# Shaping a helical minibinder against a Neisseria periplasmic protein

The target is a periplasmic protein from Neisseria. Its site brings together a helix (Glu80, Val81, Tyr84), strand residues such as Thr40 and Gln43, and loops bearing Phe38, Glu89, Leu167 and Thr170.

Target sequence: MKKHLFAAAISLAVSTAGAATYTINSKHTHARLSVDHFATGEQSAGFYHLSGNMQFNPQSKTGFADIVIPVDTVRSGSEEVNDYLKSAELFHAARYPQIRFRSTRFHFEGSRLDVVSGSLTMRGKTAPVTLKATQFKCYQHVALKKEVCKGDFKTEIDRTRWGIDSLATTGMSKKVKVDIRIEAAKQ

Starting binder: MFMEYKKMLENMSDEEFKKLAKEFVKEHPQLKEVRDKLFASGDMEKARKDTINTLRFYLNPKKEKQ

Folding the sequences together gives this model.
């Protein structure tokens, strides 16, 4: 008489925490780009107002990220360079005002987030990218009284895959190093 | 300063441009390979545009590391 109750209790007791949703803190989330130029040295720029959402489930080792970057927030330290970056020769902000990353898979090594694969849409073209996690941890933030996750990621892209080939034959590398800091708070 | 060079480069003839690029490399020898690449195609409109855009980086040093 008790065997069905025991089986039902076991089934109901296996409740996994669902994926938690985190909101990107745009004030503490940025992407920095650097590219080598043969004659002028390393050139760099940053996007300092990233937005979006992230889901993360450490028990099932799954996650999702959808990040939006307004191109007009680009900063290089020079207004002449900012204008060039936004021009039709590079990001073409007038026609393609947003860069978007959507993850396809979070890859774990043991319990540690190792790599995030996804798609980058930039200048109207979408291509796969892989982000190497160099740090990713979550903790209880005392002041916010919420769980906060912080992550550092690196990748290298070929900008010509997105049609960004200005100066590619005249001294500016096609390879762009990307350093990303993400901070997100649990909803 | 950059805007003055840009206006000058946009308005000069192709022959004046080639001559200026030759003289500029004498004072900035690290740019010789860039100049050679600029003129390799024979497309003078592209060469002039790429020169202007290279000077954006060369003449406008960054205020912050990026």
């Amino acid at each position: 008489m008790k065997k069905h109750l025991f089986a039902a209790a076991i089934s109901l007791a296996v409740s996994t925490a669902g994926a938690a949703t985190y909101t990107i803190n745009s004030k503490h989330t940025h992407a920095r780009l650097s590219v080598d130029h043969f004659a002028t040295g390393e050139q760099s720029a940053g996007f300092y107002h990233l937005s979006g959402n992230m889901q993360f489930n450490p028990q099932s080792k799954t996650g999702f990220a959808d990040i939006v970057i307004p191109v007009d927030t680009v900063r290089s330290g020079s207004e002449e360079v900012n204008d060039y970056l936004k021009s039709a020769e590079l990001f073409h902000a007038a026609r393609y005002p947003q860069i978007r990353f959507r993850s396809t898979r979070f890859h774990f090594e043991g319990s540690r987030l190792d790599v995030v694969s996804g798609s980058l849409t930039m200048r109207g073209k979408t291509a796969p990218v892989t982000l190497k996690a160099t740090q990713f941890k979550c903790y209880q933030h005392v002041a916010l009284k919420k769980e906060v996750c912080k992550g550092d990621f690196k990748t290298e892209i070929d900008r010509t895959r997105w049609g960004i080939d200005s100066l590619a034959t005249t001294g500016m590398s096609k390879k762009v190093k990307v350093d990303i800091r993400i901070e997100a708070a649990k909803q | 300063m950059f805007m003055e060079y840009k206006k000058m480069l946009e308005n000069m003839s192709d022959e004046e441009f080639k001559k200026l690029a030759k003289e500029f490399v004498k004072e900035h020898p690290q740019l010789k390979e860039v100049r050679d690449k600029l003129f390799a195609s024979g497309d003078m409109e592209k060469a002039r545009k790429d020169t202007i855009n290279t000077l954006r980086f060369y003449l406008n040093p960054k205020k912050e590391k990026q």

The 66-residue binder meets this site mainly through its third and fourth helices. All structures and binding changes here are computed by a model, not measured. Each trial alters the baseline, the best design so far, and every substitution refers to the binder.

## Trial 1: M3Y, L38Q, D50V, K62H

This combination ranks worse and has no reliable pose. In the baseline, binder Leu38 rests on target Thr170, while Asp50 hydrogen-bonds to that threonine and touches target Leu167. Glutamine makes the first contact more polar and valine cannot supply the bond, so either may contribute. Met3 and Lys62 only graze the target.

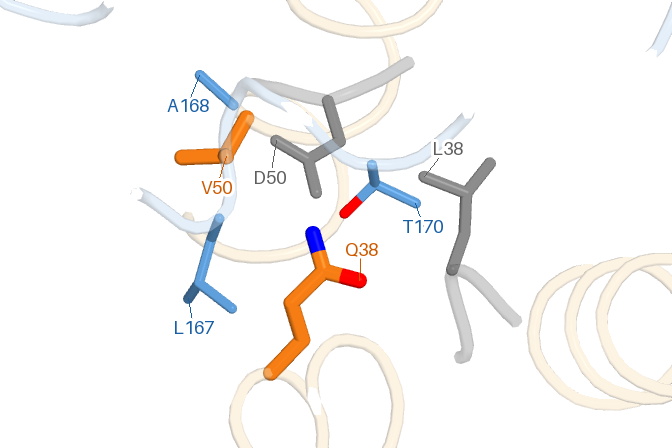
D50V and L38Q near target Leu167 and Thr170, with old side chains gray, new ones orange and target residues blue. Dashes in these pictures mark polar contacts in a single prediction; the text counts only contacts that most of the models share.

## Trial 2: N60H, K63R

The pair ranks better and becomes the baseline. On the fourth helix, His60 lies against target Glu80 as asparagine did, and Arg63 gives up lysine's faint contact with target Gly77. Salt bridges from binder Lys49 to target Glu89 and from Arg56 to target Glu80 disappear, so the contacts offer no clear explanation for the gain.

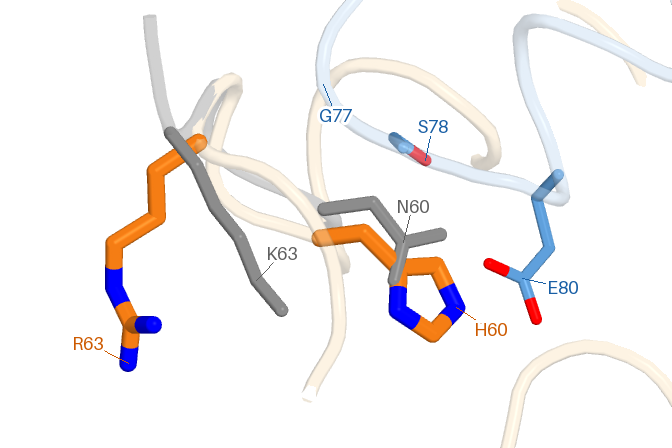
N60H and K63R beside target Gly77, Ser78 and Glu80.

## Trial 3: E33K, D50N, P61I, K62R

These substitutions are expected to hurt, and the binder's placement becomes uncertain. Asparagine keeps the size of Asp50 but lacks its charge, which might weaken the hydrogen bond to target Thr170. E33K also reverses a charge beside target Phe38, leaving the cause unresolved.

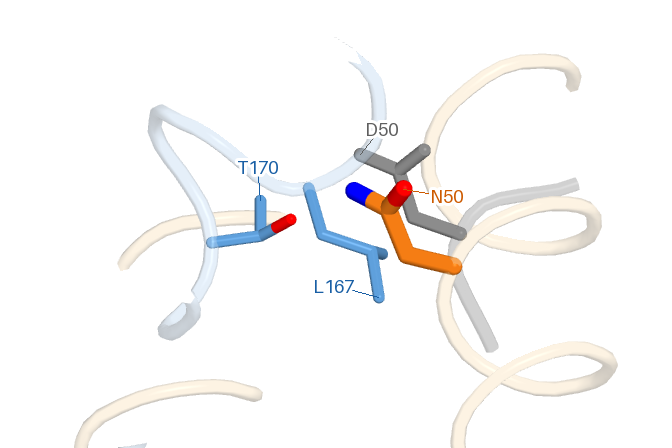
D50N, laid onto the earlier pose, near target Leu167 and Thr170.

## Trial 4: T54I, R56L, F57L, P61N

The variant ranks far better and is the new baseline. Ile54 packs against target His37 and Leu167, which threonine only brushed. Leu56 trades arginine's hydrogen bond to the target Glu80 backbone for packing across Glu80, Val81 and Tyr84. Leu57 keeps target Gln43, Val81 and Tyr84 but lets go of Met172.

Asn61, replacing a proline with no lasting contact, hydrogen-bonds to target Gln43 and the backbone of Thr40 and Glu42. A snug aliphatic core with a polar anchor beside it plausibly explains the gain, though no substitution can be credited alone.

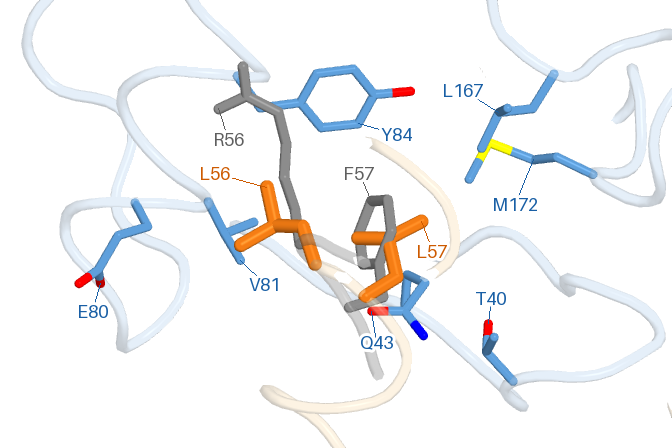
F57L and R56L among target Gln43, Glu80, Val81, Tyr84 and Met172.

## Trial 5: Q30D, L56W

This pair ranks far worse, with no dependable pose. Binder Gln30 has no steady contact, so suspicion falls on position 56. Tryptophan is probably too bulky for the space leucine fills against target Glu80, Val81 and Tyr84.

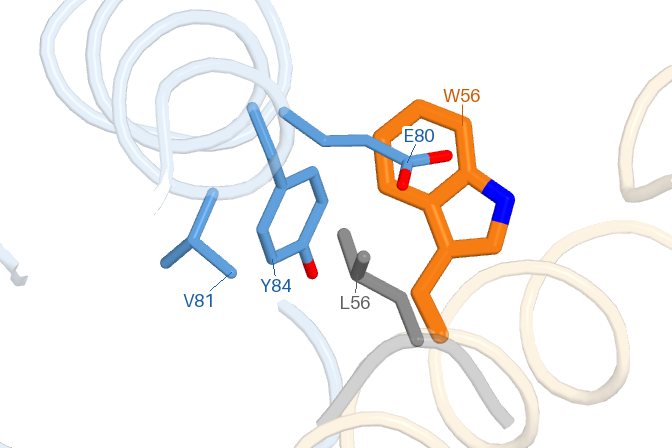
L56W against target Glu80, Val81 and Tyr84.

## Trial 6: E33I, K49R, N53F, R63S

Together these are predicted to destabilize the complex. Arg49 gains a salt bridge to target Glu89, but Phe53, though still on target Tyr84 and Leu167, loses asparagine's hydrogen bond to Glu89. Ile33 leaves target Phe38, and Ser63 is out of contact. Hydrogen bonds from binder Lys46 and Asp50 to target Thr169 and Thr170 also vanish, perhaps outweighing the new bridge.

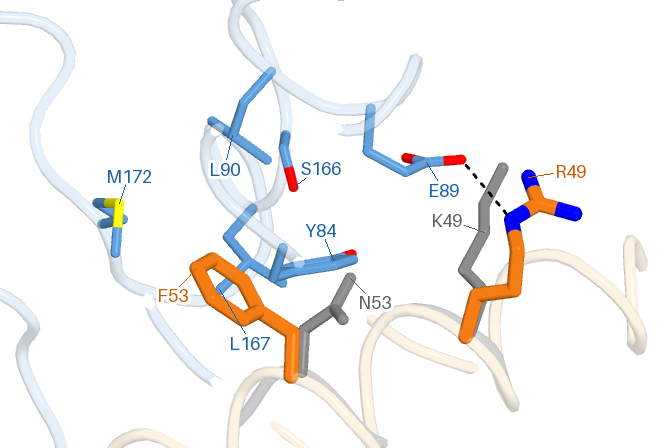
N53F and K49R near target Tyr84, Glu89 and Leu167.

## Trial 7: E33F, N53Q

The design ranks worse. Phe33 touches target Phe38, as glutamate already did. The longer Gln53 stays on target Tyr84 and Leu167 but hydrogen-bonds to Ser166 instead of Glu89. Extra length may fit poorly here, although the contacts show no obvious defect.

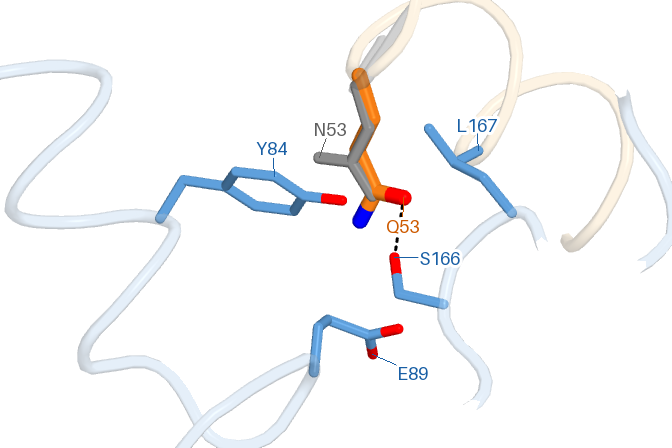
N53Q among target Tyr84, Glu89, Ser166 and Leu167.

## Trial 8: F2W, K22E, K37M

These substitutions are expected to help, and all enter the baseline. On the third helix, Met37 retains lysine's contact with target Thr170 and adds Phe38, whose ring suits a flexible, nonpolar neighbor. On the first helix, Trp2 settles against target Glu80, which phenylalanine scarcely reached. Position 22 stays off the interface, so added packing is the likelier cause.

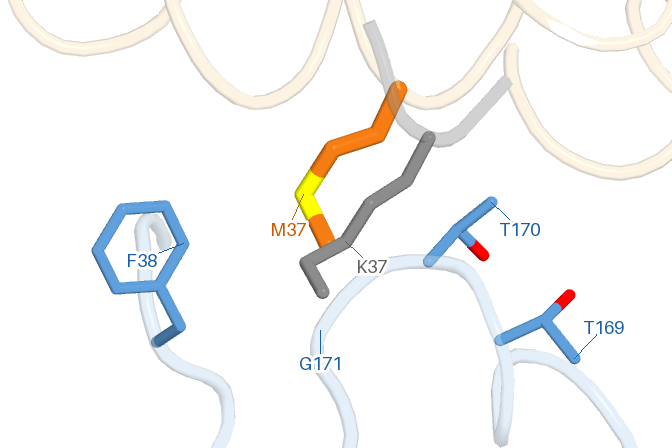
K37M beside target Phe38 and Thr170.

## Trial 9: V34M, D50V, R63Q

The trio ranks far worse and cannot be placed confidently. Methionine may crowd target Ala39, where binder Val34 packs. Val50 removes a negative charge near target Glu89, but also forfeits the hydrogen bond to Thr170, as in the first trial. Arg63 has little contact to lose.

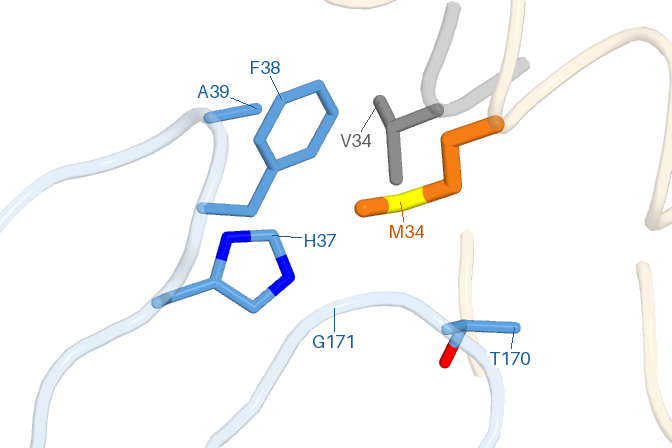
V34M, laid onto the earlier pose, near target Phe38 and Ala39.

## Trial 10: L56M, L57F, E64S

A large destabilization is predicted. Met56 keeps leucine's partners, Phe57 additionally reaches target Leu167 and Met172, and Ser64 drops a marginal contact. Meanwhile binder Val34 leaves target Ala39, and Asp50 loses its bond to target Thr170. The larger ring may shift the helix at the expense of contacts elsewhere.

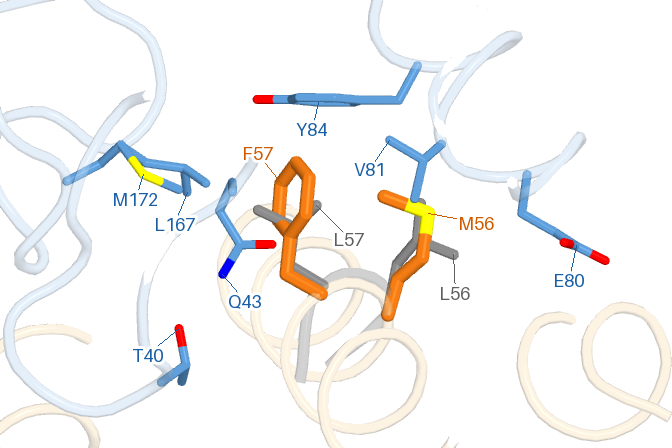
L57F and L56M among target Val81, Tyr84, Leu167 and Met172.

## Trial 11: K46H, N53L

This pair is expected to hurt. The shorter His46 loses lysine's hydrogen bond to target Thr169. Leu53 preserves packing on target Tyr84 and Leu167 but cannot hydrogen-bond to Glu89. New backbone bonds from the binder's N-terminus to target Glu80 apparently do not compensate.

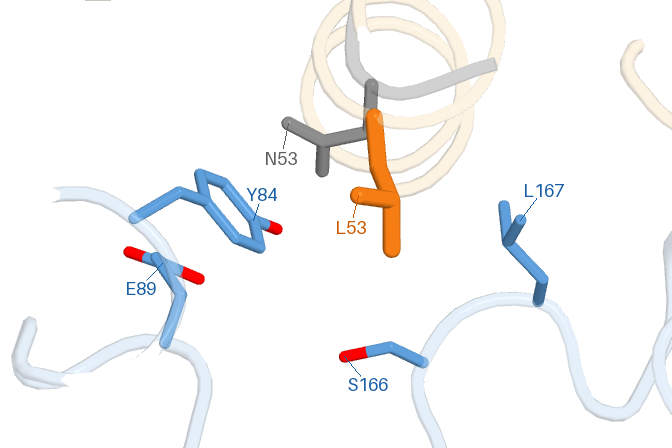
N53L near target Tyr84, Glu89 and Leu167.

## Trial 12: L56K, L57N

The variant ranks far worse, and its pose is unresolved. Both baseline leucines cover target Val81 and Tyr84. A charge and an amide are probably costly to strip of water against this largely nonpolar patch.

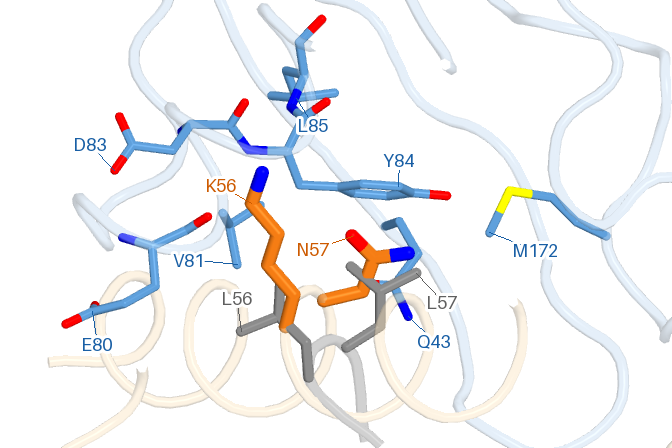
L57N and L56K, laid onto the earlier pose, near target Val81 and Tyr84.

## Trial 13: K49R, I54F, L56M, R63K

This set is predicted to destabilize the complex greatly, leaving no trustworthy pose. The changes at 49 and 63 conserve charge, whereas the others reshape the core. Phenylalanine may overfill the space Ile54 occupies by target His37 and Leu167, and Met56 again replaces a branched leucine.

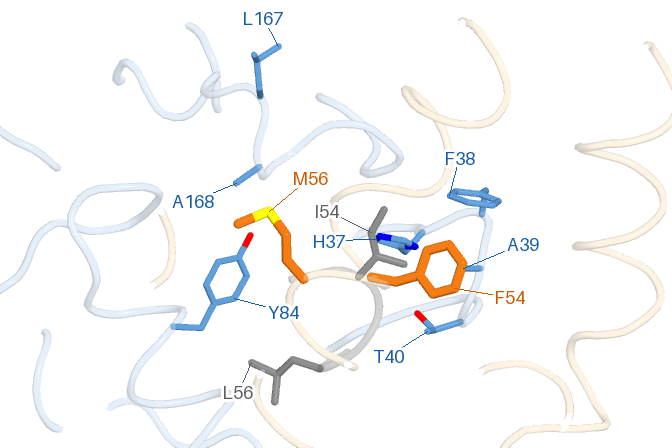
I54F and L56M near target His37, Tyr84 and Leu167.

## Trial 14: M3K, L38V

The pair ranks better and is carried forward. The smaller binder Val38 rests on target Thr170 just as leucine did, while neither methionine nor lysine at position 3 holds a steady contact. The contacts leave this gain unexplained.

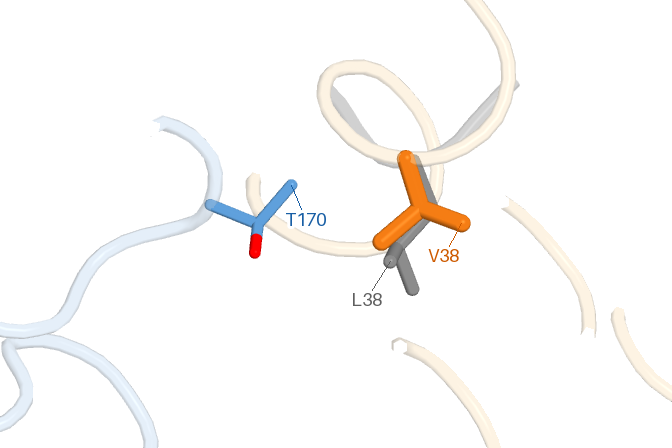
L38V beside target Thr170.

## Trial 15: E33K, N53T

The ranking is essentially unchanged, so the baseline stays. Lys33 still touches target Phe38 despite the reversed charge. Thr53 keeps target Tyr84 and Leu167 but loses the hydrogen bond to Glu89, which now forms a salt bridge with binder Lys49. That hydrogen bond thus seems dispensable, and compactness at 53 may matter more.

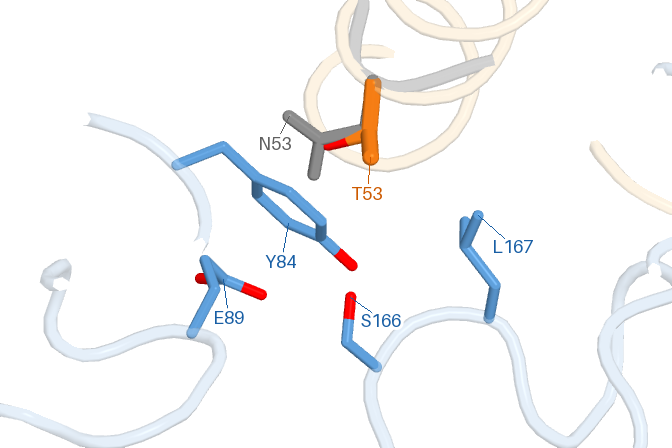
N53T near target Tyr84, Glu89 and Leu167.

## Trial 16: K49M, I54A, H60K

These substitutions are expected to hurt badly. Ala54 barely reaches target Leu167, probably leaving a gap where isoleucine packed. Met49 still touches target Glu89 but offers no complementary charge. Lys60 keeps histidine's contacts with target Ser78 and Val81 and adds Ser76, while binder Leu31 slips off target Ala39.

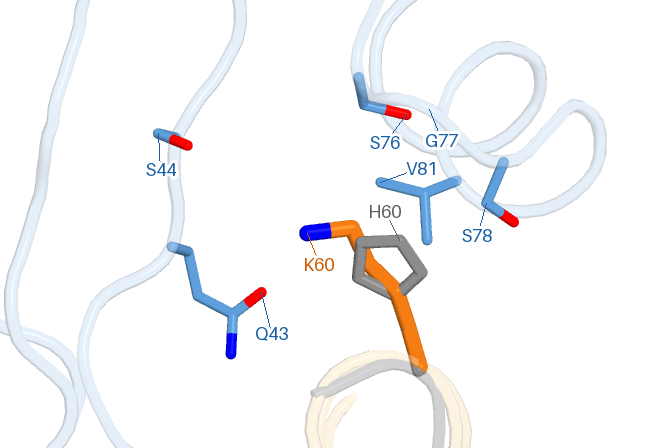
H60K beside target Ser76, Ser78 and Val81.

## Trial 17: I54F, L57P

The design ranks far worse, without a credible pose. Proline lacks the backbone NH that sustains a helix, and it removes the leucine covering target Gln43, Val81 and Tyr84. Phe54 may again add too much bulk beside target Leu167.

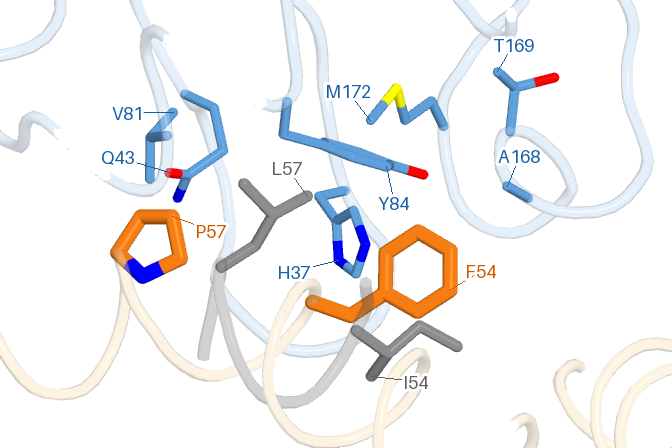
I54F and L57P near target His37, Gln43, Val81 and Tyr84.

## Trial 18: I54V, L57F

This pair ranks worse. Val54 keeps target Leu167 and also touches His37. Phe57 gains target Leu167 and Met172 but loses Val81, while binder Leu31 and Val34 part from target Ala39. As in trial 10, the ring's wider reach coincides with lost packing on the third helix.

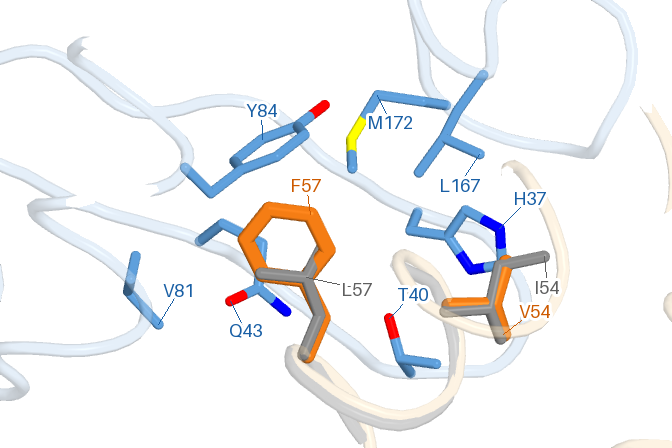
L57F and I54V among target His37, Val81, Leu167 and Met172.

## The resulting design

The best design is the baseline from trial 14. It carries F2W, M3K, K22E, K37M, L38V, T54I, R56L, F57L, N60H, P61N and K63R, ranks far better than the start, and has a confidently predicted interface.

Final binder: MWKEYKKMLENMSDEEFKKLAEEFVKEHPQLKEVRDMVFASGDMEKARKDTINILLLYLHNKREKQ

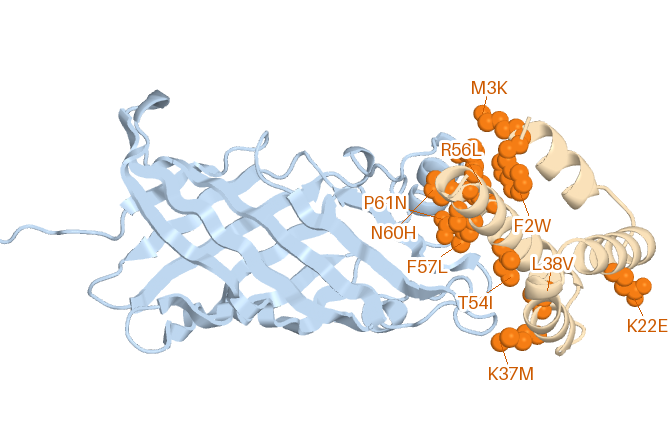
The final complex, with the target pale blue, the binder pale orange and substituted side chains as orange spheres.

## What the target asks of a binder

The predictions favor a medium-sized aliphatic core on the fourth helix: Ile54 against target Leu167, with Leu56 and Leu57 over target Val81 and Tyr84. Around it, they favor Asn61 bonding to the target backbone at Thr40 and Glu42, Lys46 and Asp50 bonding to target Thr169 and Thr170, and a compact polar residue at 53.

Packing completes the modelled interface. Binder Leu31, Val34, Met37 and Val38 cover target Phe38, Ala39 and Thr170, His60 meets target Ser78 and Val81, and Trp2 meets target Glu80.

Since substitutions were always tried in groups, advice on any one position is an inference. With that caveat, the predictions discourage aromatic bulk at 54, 56 or 57, lysine at 56, asparagine or proline at 57, alanine at 54, larger residues at 53, and replacing Asp50.